The starting design is a nanobody that sits across a loop and neighbouring helices of YhcF, a GntR-family transcriptional regulator from Staphylococcaceae.

Target: MSNLLNEKMPIYEQIRNWLADQIIDETLTEDDKIPSTNEIVTYFKVNHITVSKGVTELVDEGVLYKKRGVGMFVAEGAREKLLASRRQGFVENYLKPMLEEAKKLDLSESDIQKMIDKNGSESE

Starting nanobody: QVQLVESGGGLVQAGGSLRLSCAASGRTSRLKAAGWFRQAPGKEREFVAAINLLIGITYYADSVKGRFTISRDNAKNTVYLQMNSLKPEDTAVYYCAAALQFSDDYYDENKYDYWGQGTQVTVSS

A model of the two together, with the target as the first chain:
């Protein structure tokens, strides 16, 4: 597990995404407690306000829920909700950029399909 | 279901070192934390060290800080306790424990869901 943060996006968003990835990957599942704010602060070497902002976004989205005085837990349906959001963003964040680069390289839709067929088998 | 097996115990002179291993098997992917506890004859079992298995943050009892180091190898599903500068009062049966949840109190043995059989560590003066 890498604890690297970069400067290309806000740190709180990177922490949010790191937690979301654990839920999507099923490292954290429904009703699991997430690591404490103090542990996340120590791990990323960032301040509590930044961690709290990232966690709170997931609570507001219904991905996490709070038990007062106990901590934050993975909500029912969290993985499905995150997957739906990630799939909606897939076109904008991956497909469109890929298609724009393909256009620059004079790759046809047929060329792209052949590349998908070749590399899809390999990645398994 | 998870099974924990400790190894590496034995007899050692004061000032010496030992390394304990705790190998986990079964459905280990859901484990969130691991720890070591110890019990000397006639005493209650006490916390020694713990590690958050996701992010690697460690916790130690005051009596072992600076002498013991807990670590993990997630690929081998194994947790280690390196014990240096051993003292006769470290003599105990050492138990590996694992938890299904991250905790706000790793010192509390009731937070651990699985336990090993224990391994004897004897430190002679």
């Amino acid at each position: 597990m890498s604890n690297l943060l970069n400067e290309k996006m806000p740190i709180y968003e990177q922490i949010r995404n790191w937690l979301a990835d654990q839920i999507i990957d099923e490292t954290l599942t429904e009703d699991d407690k997430i690591p404490s704010t103090n542990e996340i602060v120590t791990y990323f070497k960032v301040n509590h306000i930044t961690v709290s902002k990232g966690v709170t976004e997931l609570v507001d989205e219904g991905v996490l829920y709070k038990k007062r005085g106990v901590g934050m837990f993975v909500a029912e349906g969290a993985r499905e909700k995150l997957l739906a959001s990630r799939r909606q963003g897939f076109v904008e964040n991956y497909l469109k950029p890929m298609l724009e680069e393909a256009k620059k390289l004079d790759l046809s839709e047929s060329d792209i399909q052949k590349m998908i067929d070749k590399n899809g088998s390999e990645s398994e | 279901q998870v099974q924990l097996v400790e190894s590496g115990g034995g007899l050692v002179q004061a000032g010496g070192s030992l390394r304990l291993s705790c190998a986990a098997s079964g459905r280990t992917s859901r484990l969130k934390a691991a720890g070591w506890f110890r019990q000397a004859p006639g005493k209650e079992r006490e916390f020694v060290a713990a590690i958050n298995l996701l992010i690697g943050i460690t916790y130690y009892a005051d009596s072992v800080k600076g002498r013991f180091t807990i670590s993990r190898d997630n690929a081998k599903n194994t947790v280690y306790l390196q014990m240096n500068s051993l003292k006769p009062e470290d003599t105990a049966v050492y138990y590996c424990a694992a938890a299904l949840q991250f905790s706000d109190d790793y010192y509390d043995e009731n937070k651990y869901d699985y336990w090993g059989q224990g391994t004897q560590v004897t430190v002679s003066s």

All structures here are modelled, so every verdict on binding is a prediction rather than a measurement. Numbering is sequential along each chain, and mutations are always in the binder.

CDR2 covers the target's helices: Leu54 rests on target Trp18, Ile55 on Trp18, Glu39 and Tyr43, and Ile57 on Thr42. Binder Asn52, Tyr59 and Tyr106 all hydrogen-bond to target Glu39. Along the target's loop, CDR1 Lys32 and CDR3 Gln101 engage Asp32, while CDR3 Phe102 lies against Ile34 and Pro35.

The first mutant, F102Q, puts a polar amide in place of that ring on target Ile34 and Pro35. It seems to diminish predicted affinity greatly. No reliable pose emerges, probably because glutamine is a poor cover for this nonpolar patch.

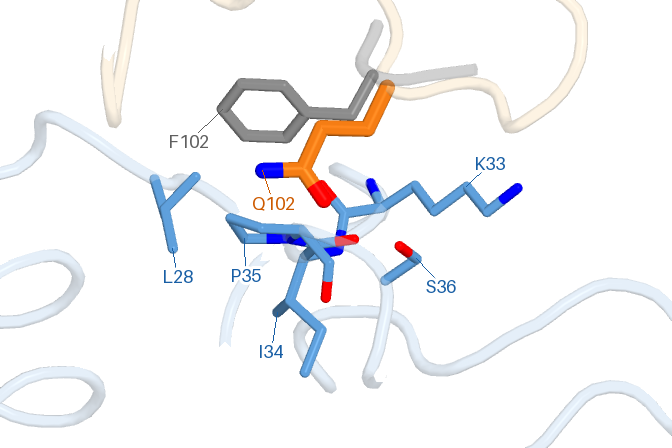
F102Q is laid onto the starting pose near target Ile34 and Pro35, with the old side chain gray, the new one orange and target residues blue. Each close-up shows one of several predicted models, with close polar atoms joined by dashes; some don't hold up in repeat predictions, and the text doesn't count them.

Y59N shortens the CDR2 tyrosine that both leans on and hydrogen-bonds to target Glu39. In this variant, the binder's predicted hold on the target is far weaker. Its placement is uncertain, but asparagine, though still a hydrogen-bond donor, likely cannot reach the carboxylate.

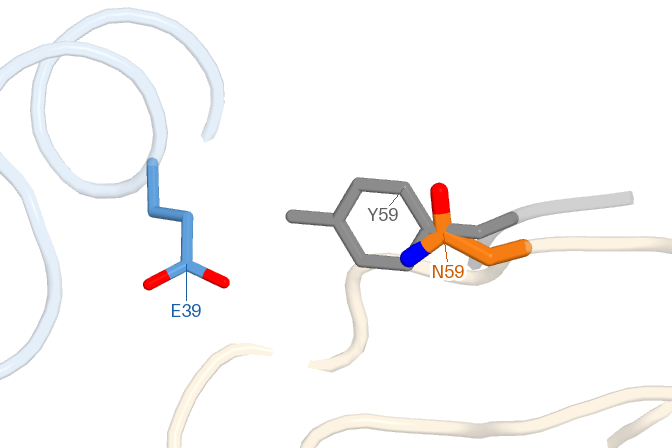
Y59N is shown beside target Glu39.

Consider F102Y, which adds a hydroxyl to the ring against target Ile34 and Pro35. It hurts predicted binding badly and leaves no dependable pose. Since the ring is retained, the likely trouble is the hydroxyl's extra length or the cost of burying it.

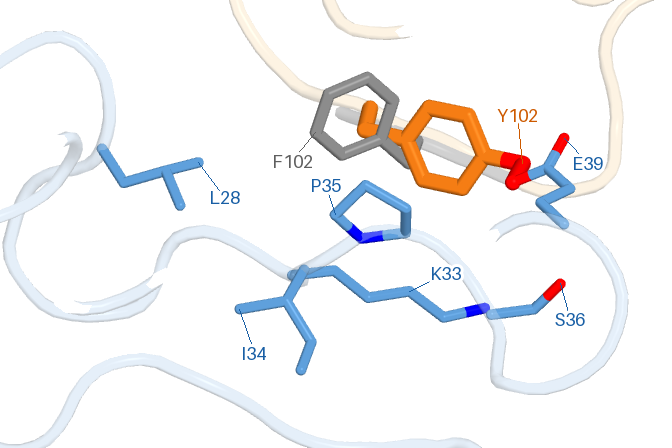
F102Y is shown with target Ile34, Pro35 and Ser36.

I57L moves the branch point of the CDR2 side chain resting on target Thr42. As far as predicted binding goes, it is about neutral, and the starting design remains the current lead. Leucine touches target Glu39 as well as Thr42, and binder Asp104 gains a hydrogen bond to target Ser36, yet these additions bring no clear benefit.

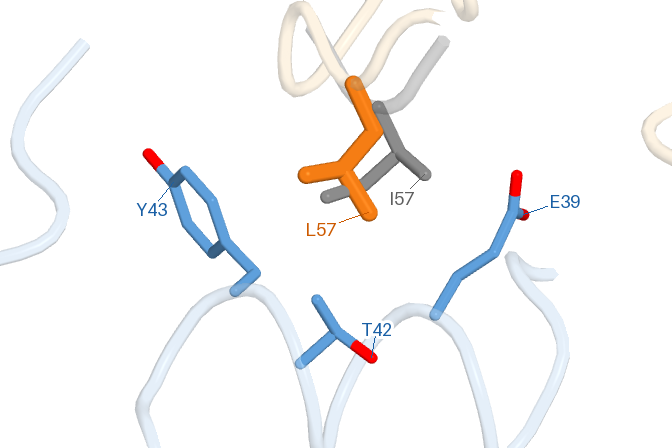
I57L is shown with target Glu39, Thr42 and Tyr43.

The next mutant combines K32R, L54N, L100I and D104S. Binder Lys32 forms a salt bridge with target Asp32, touches Leu28 and hydrogen-bonds to the Thr27 backbone. Binder Leu54 meets target Trp18, while CDR3 Leu100 and Asp104 only graze target Asp32 and Lys33, respectively. The set seems to diminish predicted affinity sharply, with no settled pose. Losing hydrophobic cover on Trp18 is one plausible cause, but no mutation is isolated.

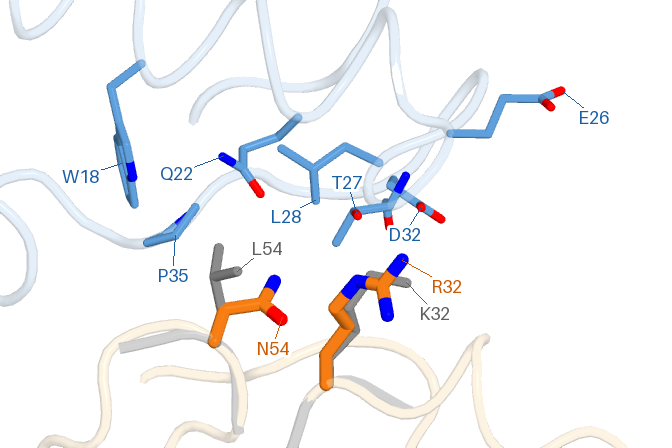
K32R and L54N are overlaid on the starting pose near target Trp18, Leu28 and Asp32.

S29K, G56N, Y107R and K111W alter positions across all three CDRs that make no lasting target contact. In this variant, the predicted hold is weaker and the pose uncertain. Direct contacts do not explain the loss; the loops may have changed shape.

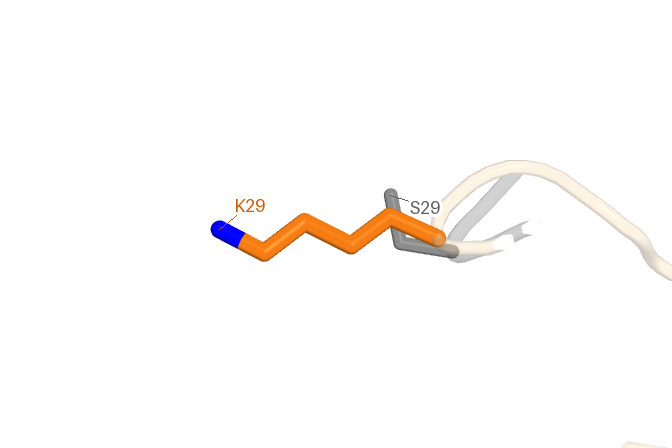
S29K is shown with no target residue close enough to draw.

Now take K32R, L54A, F102I and D104E. These change the lysine paired with target Asp32, the leucine on Trp18, the ring on Ile34 and Pro35, and the aspartate brushing Lys33. Together they hurt predicted binding severely, and no convincing complex forms. Shrinking two hydrophobic side chains may be responsible, though the effects cannot be separated.

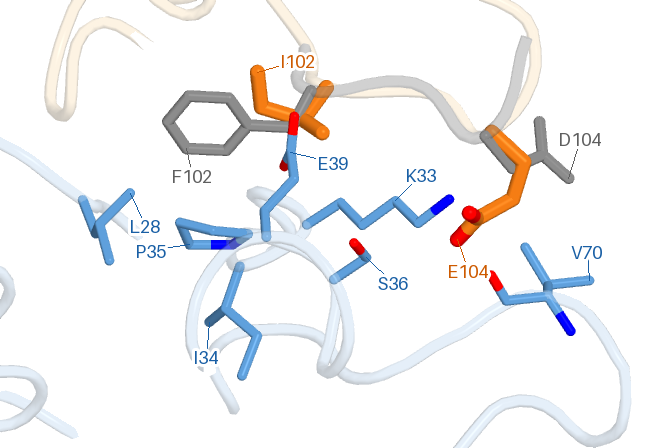
F102I and D104E are overlaid on the starting pose near target Lys33, Ile34 and Pro35.

Q101T replaces the glutamine that lies against target Asp32 and hydrogen-bonds to both it and the Lys33 backbone. For predicted binding, the mutation is detrimental. The new contacts are uncertain, but short, branched threonine probably cannot span the same partners.

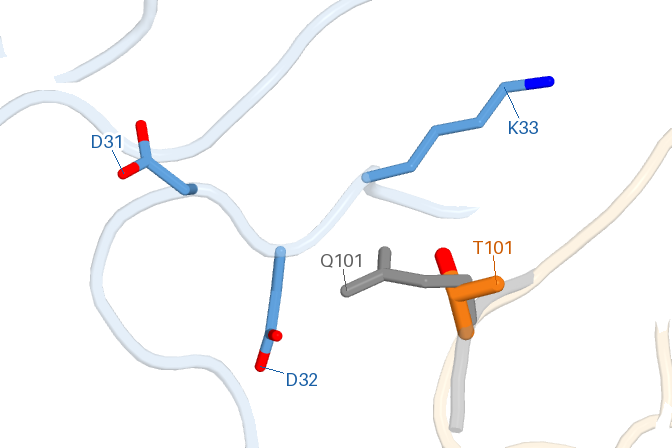
Q101T is shown with target Asp31, Asp32 and Lys33.

K32Y, I55W, Y59S and S103E change the salt-bridge partner of target Asp32, the isoleucine among Trp18, Glu39 and Tyr43, the tyrosine on Glu39, and a CDR3 serine skimming Lys33. The combination seems to diminish predicted affinity greatly, leaving no trustworthy pose. A lost charge pair, a lost hydrogen bond and crowding by tryptophan could each contribute.

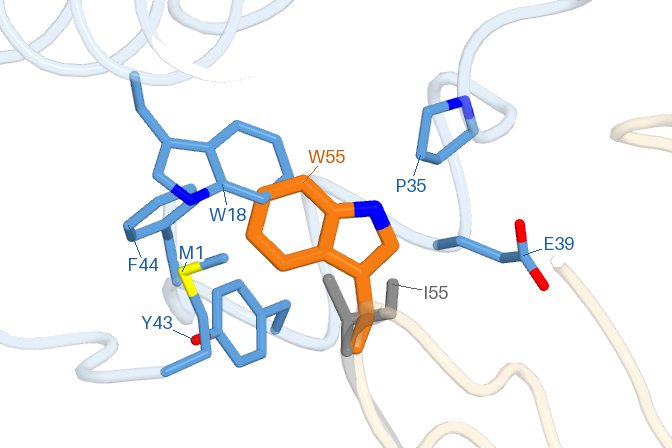
I55W is overlaid on the starting pose among target Trp18, Pro35, Glu39 and Tyr43.

Y59L, F102P, S103H and D104F remove a hydroxyl bonded to target Glu39 and the ring on Ile34 and Pro35, and enlarge two residues at the edge of target Lys33. In this variant, the predicted hold is far weaker, with no clear placement. Beyond the side-chain losses, proline may distort CDR3, although the blame cannot be assigned to it alone.

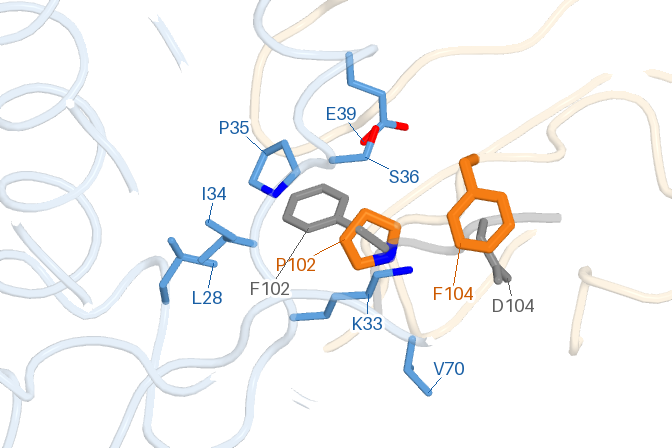
F102P and D104F are shown with target Lys33, Ile34 and Pro35.

Turn to I55L, which reshapes the side chain touching target Trp18, Glu39 and Tyr43 without changing its size. It helps predicted binding greatly, and this mutant becomes the current lead. Leucine keeps those partners and also reaches target Pro35. Branching one carbon farther from the backbone probably lets it fit this largely hydrophobic surface more closely.

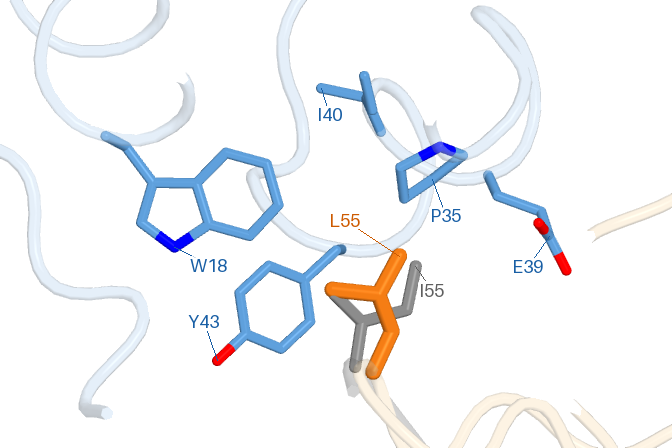
I55L is shown among target Trp18, Pro35, Glu39 and Tyr43.

With Leu55 carried forward, Y59T replaces the tyrosine hydrogen-bonded to target Glu39. As far as predicted binding goes, it is detrimental. Threonine makes no stable target contact, and binder Asp104 now sits near the like-charged Glu39. As with asparagine, inadequate reach is the likely problem, perhaps compounded here by repulsion.

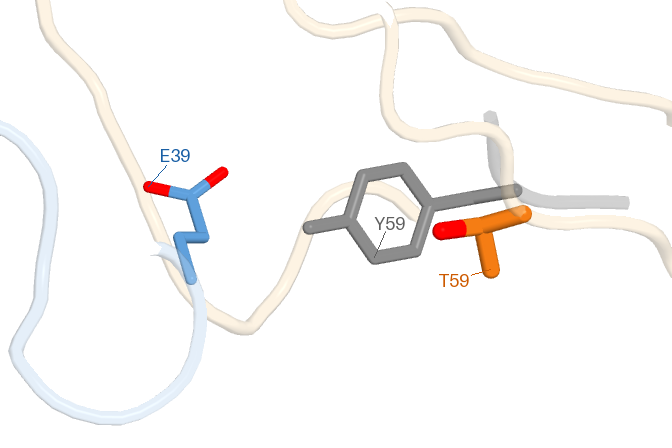
Y59T is shown beside target Glu39.

K32N, N52G, L55N and F102L alter the lysine on target Leu28 and Asp32, the asparagine bonded to Glu39, the leucine spanning Trp18, Pro35, Glu39 and Tyr43, and the ring on Ile34 and Pro35. They seem to diminish predicted affinity sharply, and no reliable pose remains. Giving up a charge, a hydrogen-bond donor and hydrophobic packing at once is probably too much, but individual costs are unknown.

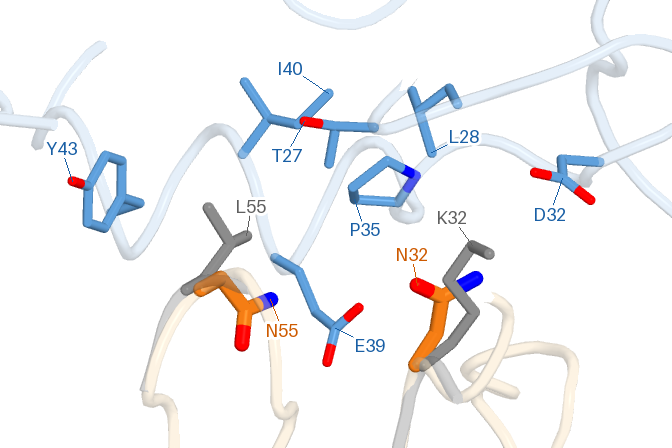
L55N and K32N are overlaid on the current lead's pose near target Leu28, Asp32, Pro35 and Tyr43.

I57L returns on the Leu55 background, where binder Ile57 already touches target Glu39 and Thr42. In this variant, the predicted hold is essentially unchanged, so the current lead stands. Leucine keeps the same partners, suggesting that either branching pattern fits here.

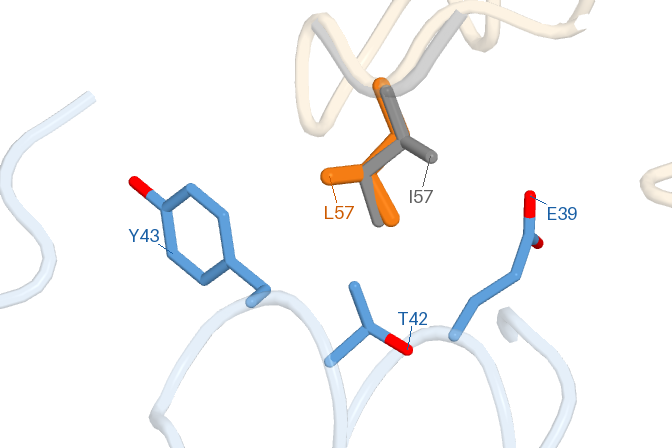
I57L is shown beside target Glu39, Thr42 and Tyr43.

Consider I57L together with F102L, D105N and Y107G. Binder Ile57 touches target Glu39 and Thr42, and Phe102 covers target Ile34 and Pro35, while CDR3 Asp105 and Tyr107 have no persistent partner on the target. The combination helps predicted binding and becomes the current lead. Leu57 retains its contacts, Leu102 touches only target Pro35, and Asn105 and Gly107 stay unengaged. Elsewhere, binder Leu54 shifts from target Trp18 to Leu28, and Gln101 gains a hydrogen bond to the backbone of target Asp31. The loops may have settled into a better fit. I57L was neutral alone, and none of the other mutations can be credited individually.

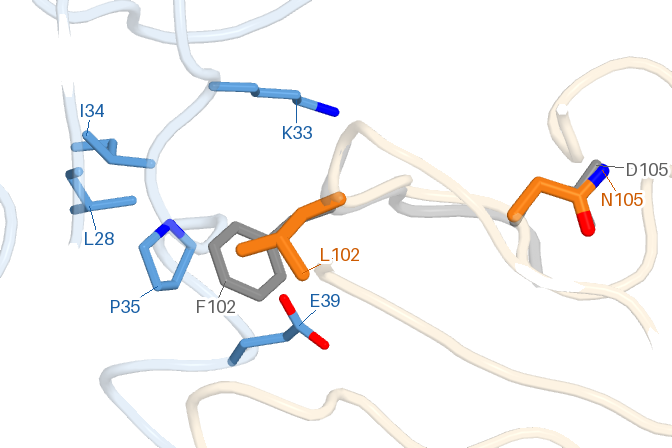
F102L and D105N are shown with target Leu28, Ile34 and Pro35.

The best design overall carries I55L, I57L, F102L, D105N and Y107G. It is predicted to bind far better than the start, and its interface is modelled with confidence.

Final nanobody: QVQLVESGGGLVQAGGSLRLSCAASGRTSRLKAAGWFRQAPGKEREFVAAINLLLGLTYYADSVKGRFTISRDNAKNTVYLQMNSLKPEDTAVYYCAAALQLSDNYGDENKYDYWGQGTQVTVSS

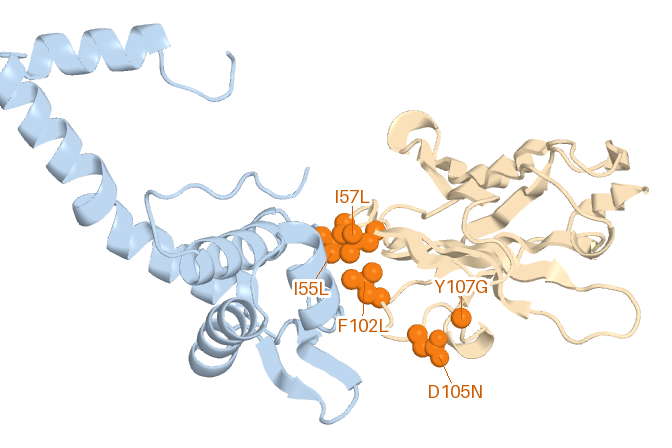
The whole final complex is shown with the target pale blue, the binder pale orange and side chains that differ from the start as orange spheres.

The predictions favor a binder that covers target Trp18, Pro35 and Tyr43 with a well-shaped hydrophobic side chain, and leucine at binder position 55 is the clearest gain. Leu54 extends that cover to target Leu28, and position 57 accepts leucine or isoleucine against target Thr42. Position 102 appears to need a nonpolar side chain on target Pro35: phenylalanine serves, as does leucine alongside its accompanying mutations, whereas glutamine and tyrosine do not.

Around this core, the favored designs keep binder Asn52, Tyr59 and Tyr106 as hydrogen-bond donors to target Glu39, and Gln101 for its reach to the target's loop backbone. They meet target Asp32 with positive charge, from binder Lys32 and, in the final design, Arg30. The predictions argue against shortening positions 59 or 101 and, less directly, against polar residues at 54 or 55 or an acid close to target Glu39. Even loop positions away from the target deserve care, since changing them can weaken predicted binding.